Client: The target is an alphaproteobacterial protein containing a transcriptional coactivator p15 (PC4) C-terminal domain: MSNSIPIAVVEKNRTEEVRISLDVMHGRRLFNTRVYYEVGDGTKRPGKAGLALRLECLESFAEAVTSALMTARAKGYLK

The starting antibody Fv is: VH: EVQLVESGGGLVKPGGSLKLSCTASGFTFSDYSMSWVRQTPEKRLEWVAFISHDGGHTYYPDTVKGRFTISRDNAENTLYLQMSSLKSEDTAIYYCARVKHSYFDYWGLGTTLTVSS VL: DIQMTQSPSSLSASLGGRVTITCKASQDIGNDVAWYQHKPGKGPRLLIHYNRLLKPGIPSRFSGSGSGRDYSFSISNLEPEDVATYYCLQTYNSYSFGAGTKLELK

The predicted pose of the binder on its target:
């Protein structure tokens, strides 16, 4: 029973991270991002913040994120 | 490079106390939560304490709760473990570990505590 | 309390071969598993986190898989430097390590 394929963990700040996965919800495979918080024991729990997209939206979303990255680089916003 | 150097281990009788130190370098210490993890003589790994990056939250398993206190001095880049009421089952190699993404991504070489009559 | 049952306790394999180590969790842990390598005289070394993500600098011949309660760690193309003890760690709720697997070369 594998309903989640872990893809990446992206640091958000000292106590939060964004986990990226390909999940199944209501019979559909979804692209999922979710903010996780550090809790008292140092492990992390899922918060309310996140975004889930149907897979047919994924290519458009990736292109948009790539465009934002390229623009940020061209403007010198990245260190 | 990330370096964690533990010190303060030794031989202590049951009921005794000991304070371990861990000096951090090669990263911004105050950005990271830290933990102590020990390896028993049977080669088992056991987590024993957690402290948040700013020292505001600490947590312990029941086996050491009330006897061990984790603390940090971010100005001195130093992590501490104060141990009291020591028992023979506390005999272990104690590792200082950096926490990233809920995991211990860098560890020191360890310092040995022996609790023996 | 989440228990991680790691097996086997030891194994022996040939250079260039492949080995697989398993950890079974006492409950579903949602891919919250990491794998460590530990050699005498050194601190443990993180290899894999979030079930299958390699730490930067770790060779791709190390891999993780599984889901739910059942997780596996594999080493392909075994090399002499892979002689070590390997541990799983769950981080779903608090921290629990498996008992370890000692790997030796034939």
């Amino acid at each position: 029973m594998s309903n989640s394929i872990p893809i990446a963990v992206v640091e958000k700040n000292r106590t939060e991270e964004v986990r990226i996965s390909l999940d199944v919800m209501h019979g559909r495979r979804l692209f999922n991002t979710r903010v996780y918080y550090e809790v008292g024991d140092g492990t992390k729990r899922p918060g309310k913040a996140g975004l889930a997209l149907r897979l047919e939206c994924l290519e458009s979303f990736a292109e948009a994120v790539t465009s934002a990255l390229m623009t940020a680089r061209a403007k010198g916003y990245l260190k | 490079e990330v370096q964690l150097v533990e010190s303060g281990g030794g031989l202590v009788k049951p009921g005794g106390s000991l304070k371990l130190s861990c000096t951090a370098s090669g990263f911004t210490f105050s950005d990271y939560s830290m933990s102590w993890v020990r390896q028993t003589p049977e080669k088992r790994l056991e987590w024993v304490a957690f402290i948040s990056h700013d020292g505001g939250h600490t947590y312990y398993p029941d086996t050491v709760k009330g006897r061990f206190t984790i603390s940090r001095d971010n100005a001195e880049n130093t992590l501490y473990l104060q141990m009291s009421s020591l028992k023979s089952e506390d005999t272990a190699i104690y590792y200082c570990a950096r926490v990233k993404h809920s995991y211990f991504d860098y560890w020191g070489l360890g310092t040995t505590l022996t609790v023996s009559s | 309390d989440i228990q991680m049952t790691q097996s086997p306790s030891s194994l022996s394999a040939s250079l260039g071969g492949r080995v697989t180590i398993t950890c079974k969790a006492s409950q579903d842990i949602g891919n919250d598993v990491a794998w460590y390598q530990h050699k005498p005289g050194k601190g443990p070394r993180l290899l894999i986190h979030y079930n299958r993500l390699l730490k930067p600098g770790i060779p791709s011949r190390f891999s993780g898989s599984g889901s739910g309660r059942d997780y596996s760690f594999s080493i392909s193309n075994l090399e002499p430097e892979d002689v070590a003890t390997y541990y799983c760690l769950q981080t779903y709720n608090s921290y629990s390590f498996g008992a370890g697997t000692k790997l030796e070369l034939k």

Where do they meet?

Consultant: With each chain numbered sequentially, the antibody covers target strand residues Pro6 to Val9, Glu11, Glu17 and Arg19, the loop at Arg14, and the stretch from Glu38 to Arg45, which turns around Asp41. All structures and outcomes here come from computation, not from measurement.

Client: What do you expect from heavy-chain D31R+F50S with light-chain N31Y? Heavy-chain Asp31 forms a salt bridge with target Arg14, and Phe50 rests on target Gly40 to Gly42. Light-chain Asn31 contacts target Ser4 and Pro6.

Consultant: Much weaker predicted binding. No reliable pose emerges, so the blame cannot be divided, though losing a salt bridge and an aromatic surface plausibly matters.

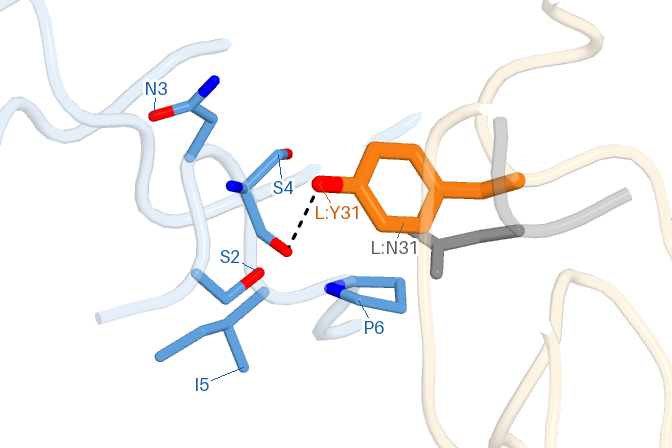
Light-chain N31Y, with the old side chain gray, the new one orange and target Ser2 to Pro6 blue. Throughout, dashed lines are the polar contacts of just the one model drawn; only those that persist from model to model count as bonds in the text.

Client: Is light-chain Y95D worth pursuing? Tyr95, in CDR-L3, hydrogen-bonds to the backbone of target Asp41 and Gly42 and leans on Thr43.

Consultant: No, it is predicted to bind far worse, with no dependable pose. Aspartate is probably too short for those bonds, and target Asp41 may repel it.

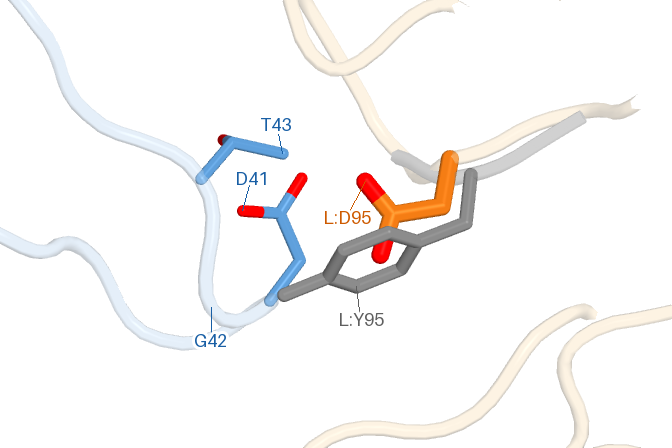
Light-chain Y95D beside target Asp41, Gly42 and Thr43.

Client: Judge light-chain Y95R, replacing that same tyrosine: does binding drop?

Consultant: No, predicted binding climbs, making this the best design so far. Arginine keeps the backbone bonds, although the Thr43 packing goes and heavy-chain Phe50 leaves target Gly40. A long, positive hydrogen-bond donor likely suits this acidic turn.

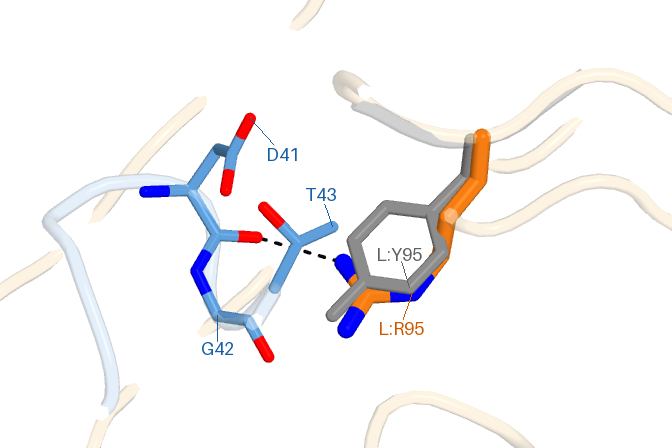
Light-chain Y95R beside target Asp41, Gly42 and Thr43.

Client: Building on Y95R, is binding preserved with light-chain N31H? Asn31 bonds to the backbone of target Ser4 and lies against Pro6.

Consultant: Yes, essentially preserved in the prediction. Histidine keeps those contacts and adds a hydrogen bond to target Ser2, to no evident benefit. Asn31 stays.

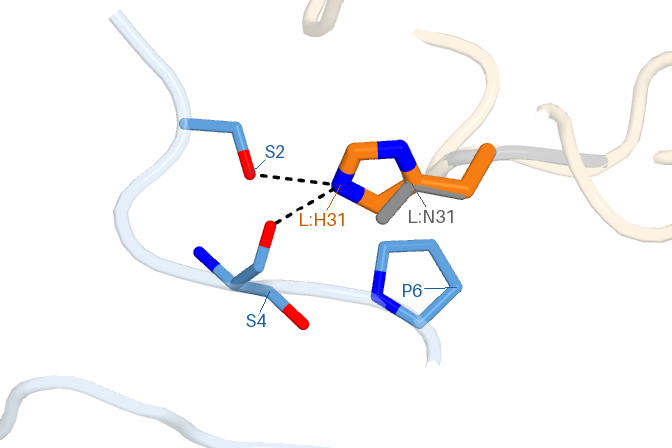
Light-chain N31H with target Ser2, Ser4 and Pro6.

Client: Light-chain Ser94 bonds through its backbone to target Asp41. Give me a call on S94G: keep, cut or indifferent?

Consultant: Indifferent; predicted binding is flat, so it is not adopted here. Glycine makes the same bond, which needs no side chain.

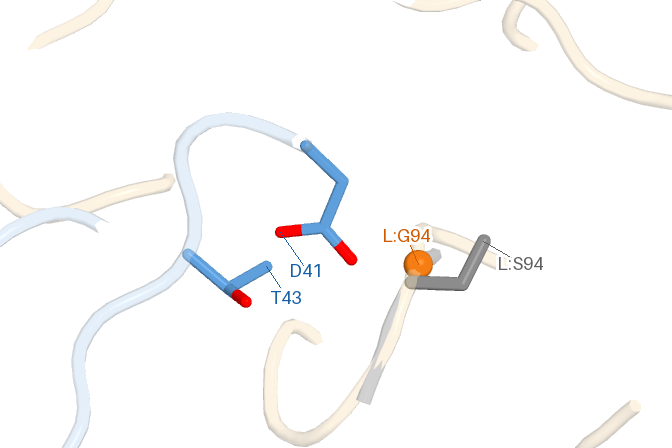
Light-chain S94G near target Asp41 and Thr43.

Client: Heavy-chain Lys100, in CDR-H3, grazes target Glu11. Gain, loss or no change from K100E?

Consultant: A predicted loss. The new glutamate sits near Glu11, suggesting repulsion, and heavy-chain Ser33 loses its hydrogen bond to target Glu38.

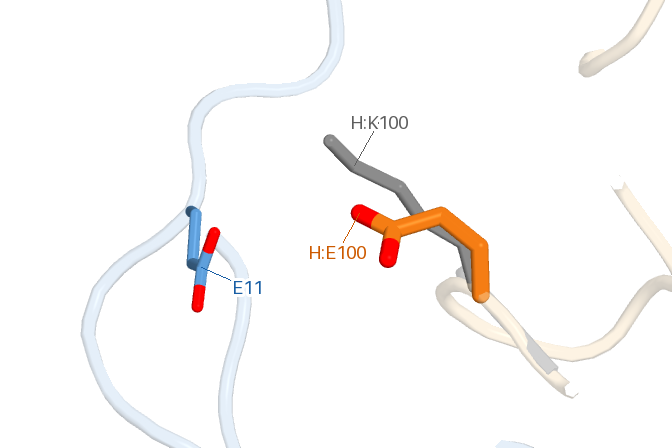
Heavy-chain K100E near target Glu11.

Client: What would light-chain D32Y+Y92Q+N93Q do? Asp32 forms a salt bridge with target Arg19, while Asn93 and the Tyr92 backbone bond to target Arg45.

Consultant: It is expected to weaken binding greatly, and no trustworthy pose remains. Losing the salt bridge is a plausible cause, but this design does not isolate it.

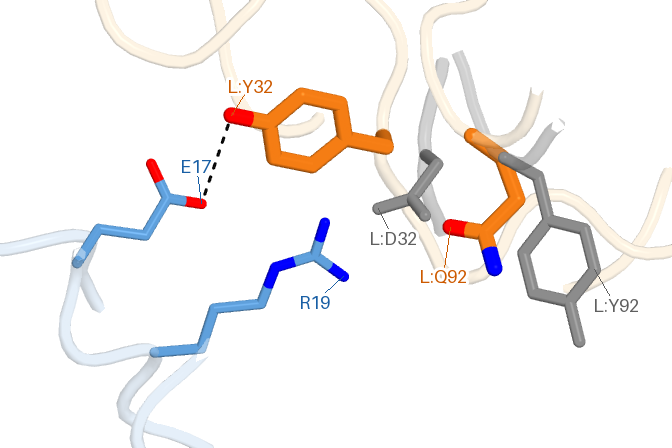
Light-chain D32Y+Y92Q with target Glu17 and Arg19.

Client: Is heavy-chain H101D with light-chain Y92A+N93D worth pursuing? His101 sits against target Val9, Glu11 and Glu17, hydrogen-bonding to the last. The light-chain pair holds target Arg45.

Consultant: No, modelled binding is worse. Heavy-chain Asp101 pairs with target Lys44 but lies close to Glu17. Light-chain Asp93 pairs with target Arg45, and Ala92 keeps the backbone bond. Repulsion, plus lost bonds to target Glu38 and Asp41, may outweigh the new salt bridges.

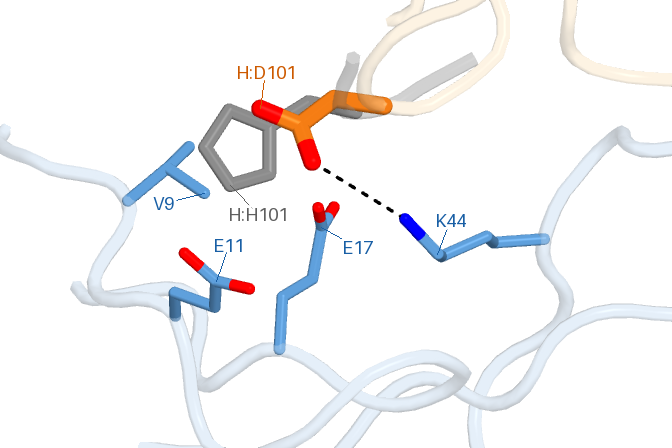
Heavy-chain H101D among target Val9, Glu11, Glu17 and Lys44.

Client: Does binding drop with heavy-chain Y59H and light-chain D32Q+Y50D? Tyr59 covers target Gly40 and Asp41, Asp32 pairs with target Arg19, and Tyr50 spans target Pro6, Ala8, Val9 and Arg19.

Consultant: Yes, predicted binding drops sharply. Heavy-chain His59 retains only Asp41, light-chain Gln32 trades the salt bridge for a hydrogen bond, and Asp50 hardly reaches the tyrosine's patch. Poorer packing and charge pairing probably both contribute.

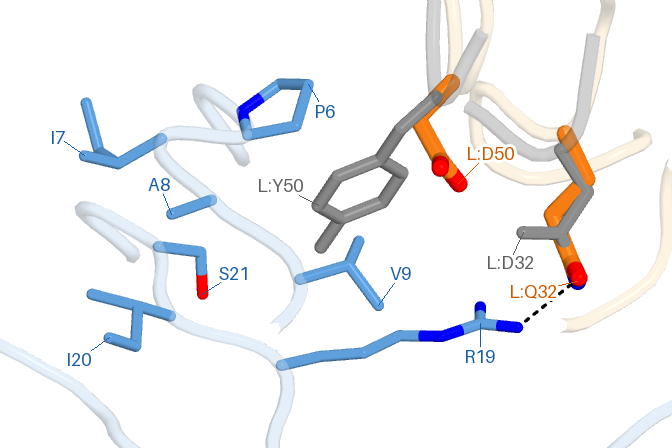
Light-chain Y50D+D32Q facing target Pro6 to Val9 and Arg19.

Client: Keep, cut or indifferent on light-chain T91V+N93R+S94G? Thr91 skims target Thr43, Asn93 bonds to target Arg45, and the Ser94 backbone bonds to target Asp41.

Consultant: Keep; predicted binding improves, and this becomes the best design so far. Val91 and Gly94 behave like their predecessors, Arg93 only brushes target Asp41, Thr43 and Arg45, and heavy-chain Ser102 loses its bond to the target Lys44 backbone. These contacts do not explain the gain. S94G alone is neutral, which points to the other substitutions or the combination.

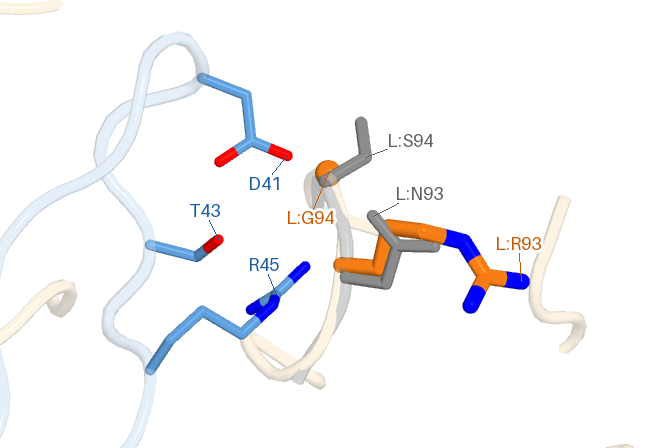
Light-chain S94G+N93R with target Asp41, Thr43 and Arg45.

Client: On that new base, gain, loss or no change from heavy-chain H53Y? His53, in CDR-H2, rests against target Arg14.

Consultant: No real change is predicted, so His53 stays. Tyrosine also reaches target Thr15, but either ring seems adequate against Arg14.

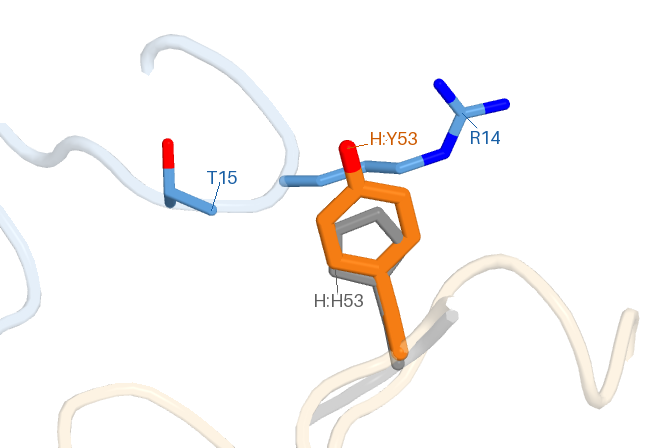
Heavy-chain H53Y beside target Arg14 and Thr15.

Client: What do you expect if heavy-chain H53Y joins light-chain N31H+K55Q? His53 meets target Arg14, Asn31 meets target Ser4 and Pro6, and Lys55 has no consistent partner.

Consultant: Probably nothing; computed binding is about level, and none is carried forward. Tyr53 again adds target Thr15, His31 keeps the asparagine's contacts, and Gln55 remains unengaged.

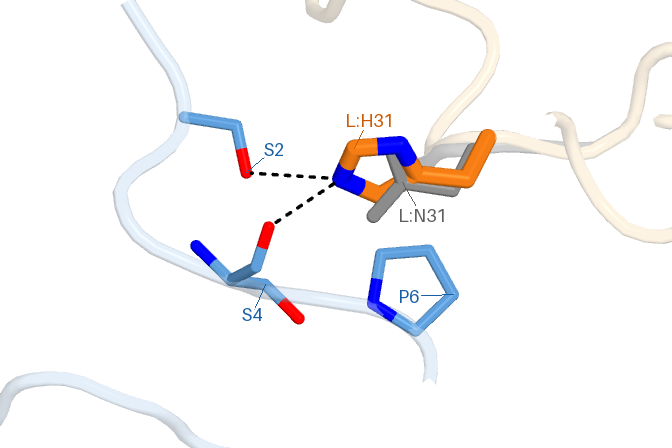
Light-chain N31H alongside target Ser2, Ser4 and Pro6.

Client: Is heavy-chain D31E with light-chain L53I+Y92I worth pursuing? Asp31 pairs with target Arg14, Leu53 lies on target Ile7 and Ala8, and the Tyr92 backbone bonds to target Arg45.

Consultant: No, it is predicted to bind worse. Both isoleucines preserve the old contacts, but Glu31 loses the salt bridge. That suggests side-chain length matters as well as charge, though the isoleucines may share the cost.

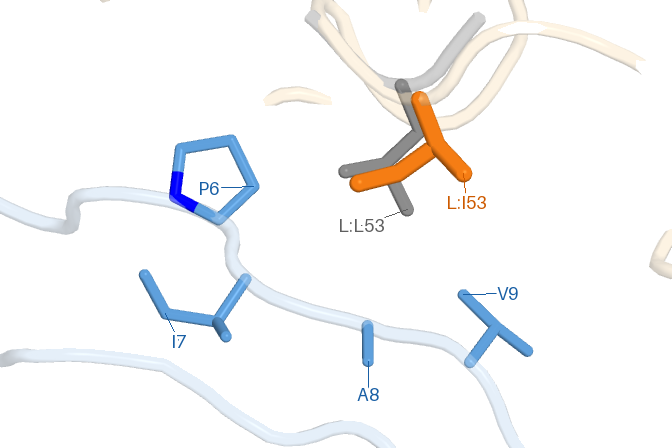
Light-chain L53I against target Pro6 to Val9.

Client: Judge light-chain D32W+L53Y+R93Y: does binding drop? Asp32 pairs with target Arg19, Leu53 covers target Ile7 and Ala8, and Arg93 lightly touches the target's Asp41 turn.

Consultant: Yes, predicted binding drops steeply, leaving no credible pose. The bulky rings may fit poorly, and Arg19 is again deprived of its acidic partner.

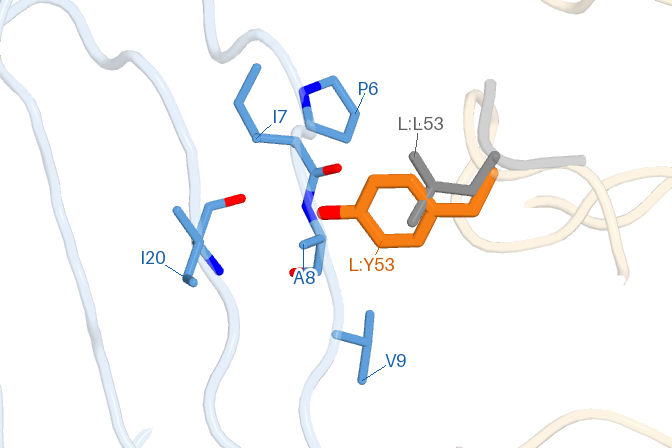
Light-chain L53Y, laid onto the earlier design's pose, with target Pro6 to Val9 and Ile20.

Client: Is binding preserved with heavy-chain S33G+F50L+S102H? Ser33 bonds to target Glu38, Phe50 rests on target Asp41 and Gly42, and Ser102 skims target Gly42 to Lys44.

Consultant: No, it is greatly reduced in the prediction. Gly33 and Leu50 make no lasting contact. His102 bonds to target Arg19 and meets Lys44, while light-chain Ser67 reaches target Ser2, but these additions apparently cannot compensate.

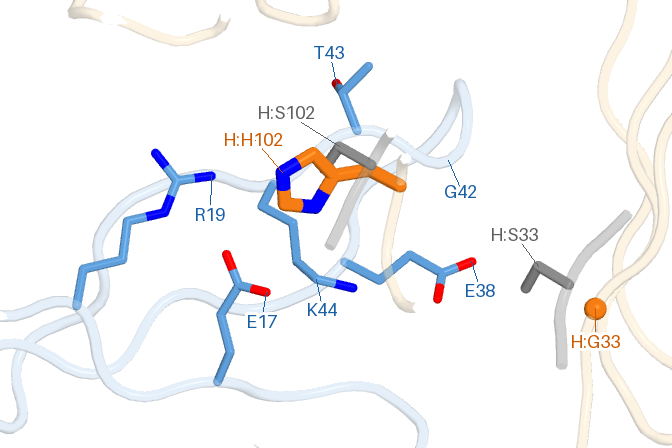
Heavy-chain S102H+S33G with target Arg19, Glu38 and Gly42 to Lys44.

Client: Heavy-chain Ser52 just reaches target Glu38. Your call on S52Y?

Consultant: Cut; predicted binding worsens. Tyrosine only brushes target Glu38 to Gly40. New bonds form elsewhere to the backbone of target Gly40 and Gly42, but heavy-chain Ser33 lets go of Glu38, perhaps disturbed by the larger neighbour.

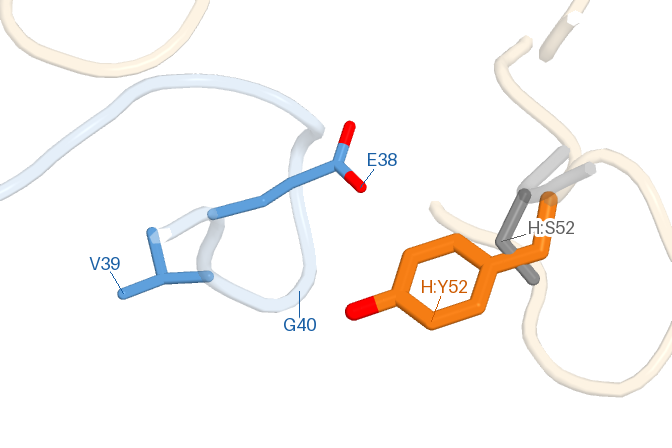
Heavy-chain S52Y near target Glu38, Val39 and Gly40.

Client: Light-chain Asn51 has marginal contact with target Pro6. Gain, loss or no change from N51A?

Consultant: Essentially no predicted change. Alanine touches Pro6 just as lightly, so the amide seems to contribute little. Asn51 stays.

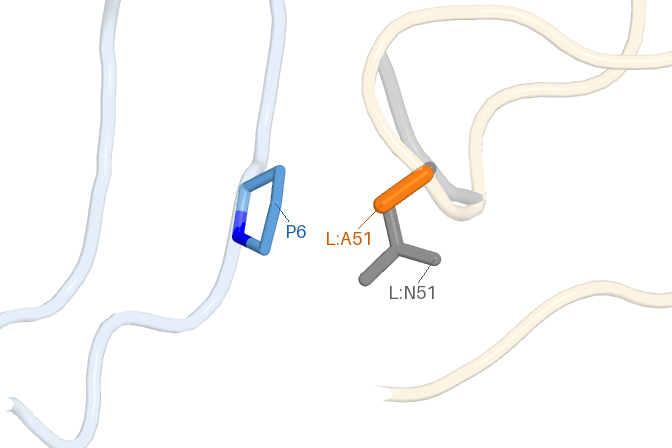
Light-chain N51A near target Pro6.

Client: Which design is best overall?

Consultant: The one carrying light-chain T91V+N93R+S94G+Y95R. It is predicted to bind far better than the start, with moderate confidence in the modelled interface: VH: EVQLVESGGGLVKPGGSLKLSCTASGFTFSDYSMSWVRQTPEKRLEWVAFISHDGGHTYYPDTVKGRFTISRDNAENTLYLQMSSLKSEDTAIYYCARVKHSYFDYWGLGTTLTVSS VL: DIQMTQSPSSLSASLGGRVTITCKASQDIGNDVAWYQHKPGKGPRLLIHYNRLLKPGIPSRFSGSGSGRDYSFSISNLEPEDVATYYCLQVYRGRSFGAGTKLELK

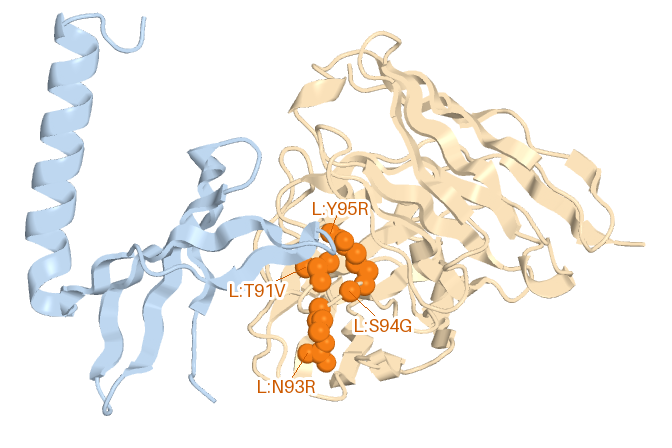
The final complex, with the target pale blue, the binder pale orange and side chains that differ from the start as orange spheres.

Client: What does this target want from a binder?

Consultant: At the target's Asp41 turn, the predictions favor a long hydrogen-bond donor at light-chain 95, with arginine ahead of tyrosine, and aromatic cover from heavy-chain Phe50 and Tyr59. Along target Pro6 to Val9, they favor the ring of light-chain Tyr50 and the nonpolar Leu53.

They also favor aspartates at heavy-chain 31 and light-chain 32, facing target Arg14 and Arg19, and keeping heavy-chain Ser33 bonded to target Glu38 and heavy-chain His101 to target Glu17. Apart from light-chain 95, these positions change only in combinations, so their individual roles are inferred.

They argue against acids at light-chain 95 or heavy-chain 100, and probably 101, where the target is itself acidic, and against bulk at heavy-chain 52. Extra contacts with target Ser2 or Thr15 bring no predicted benefit.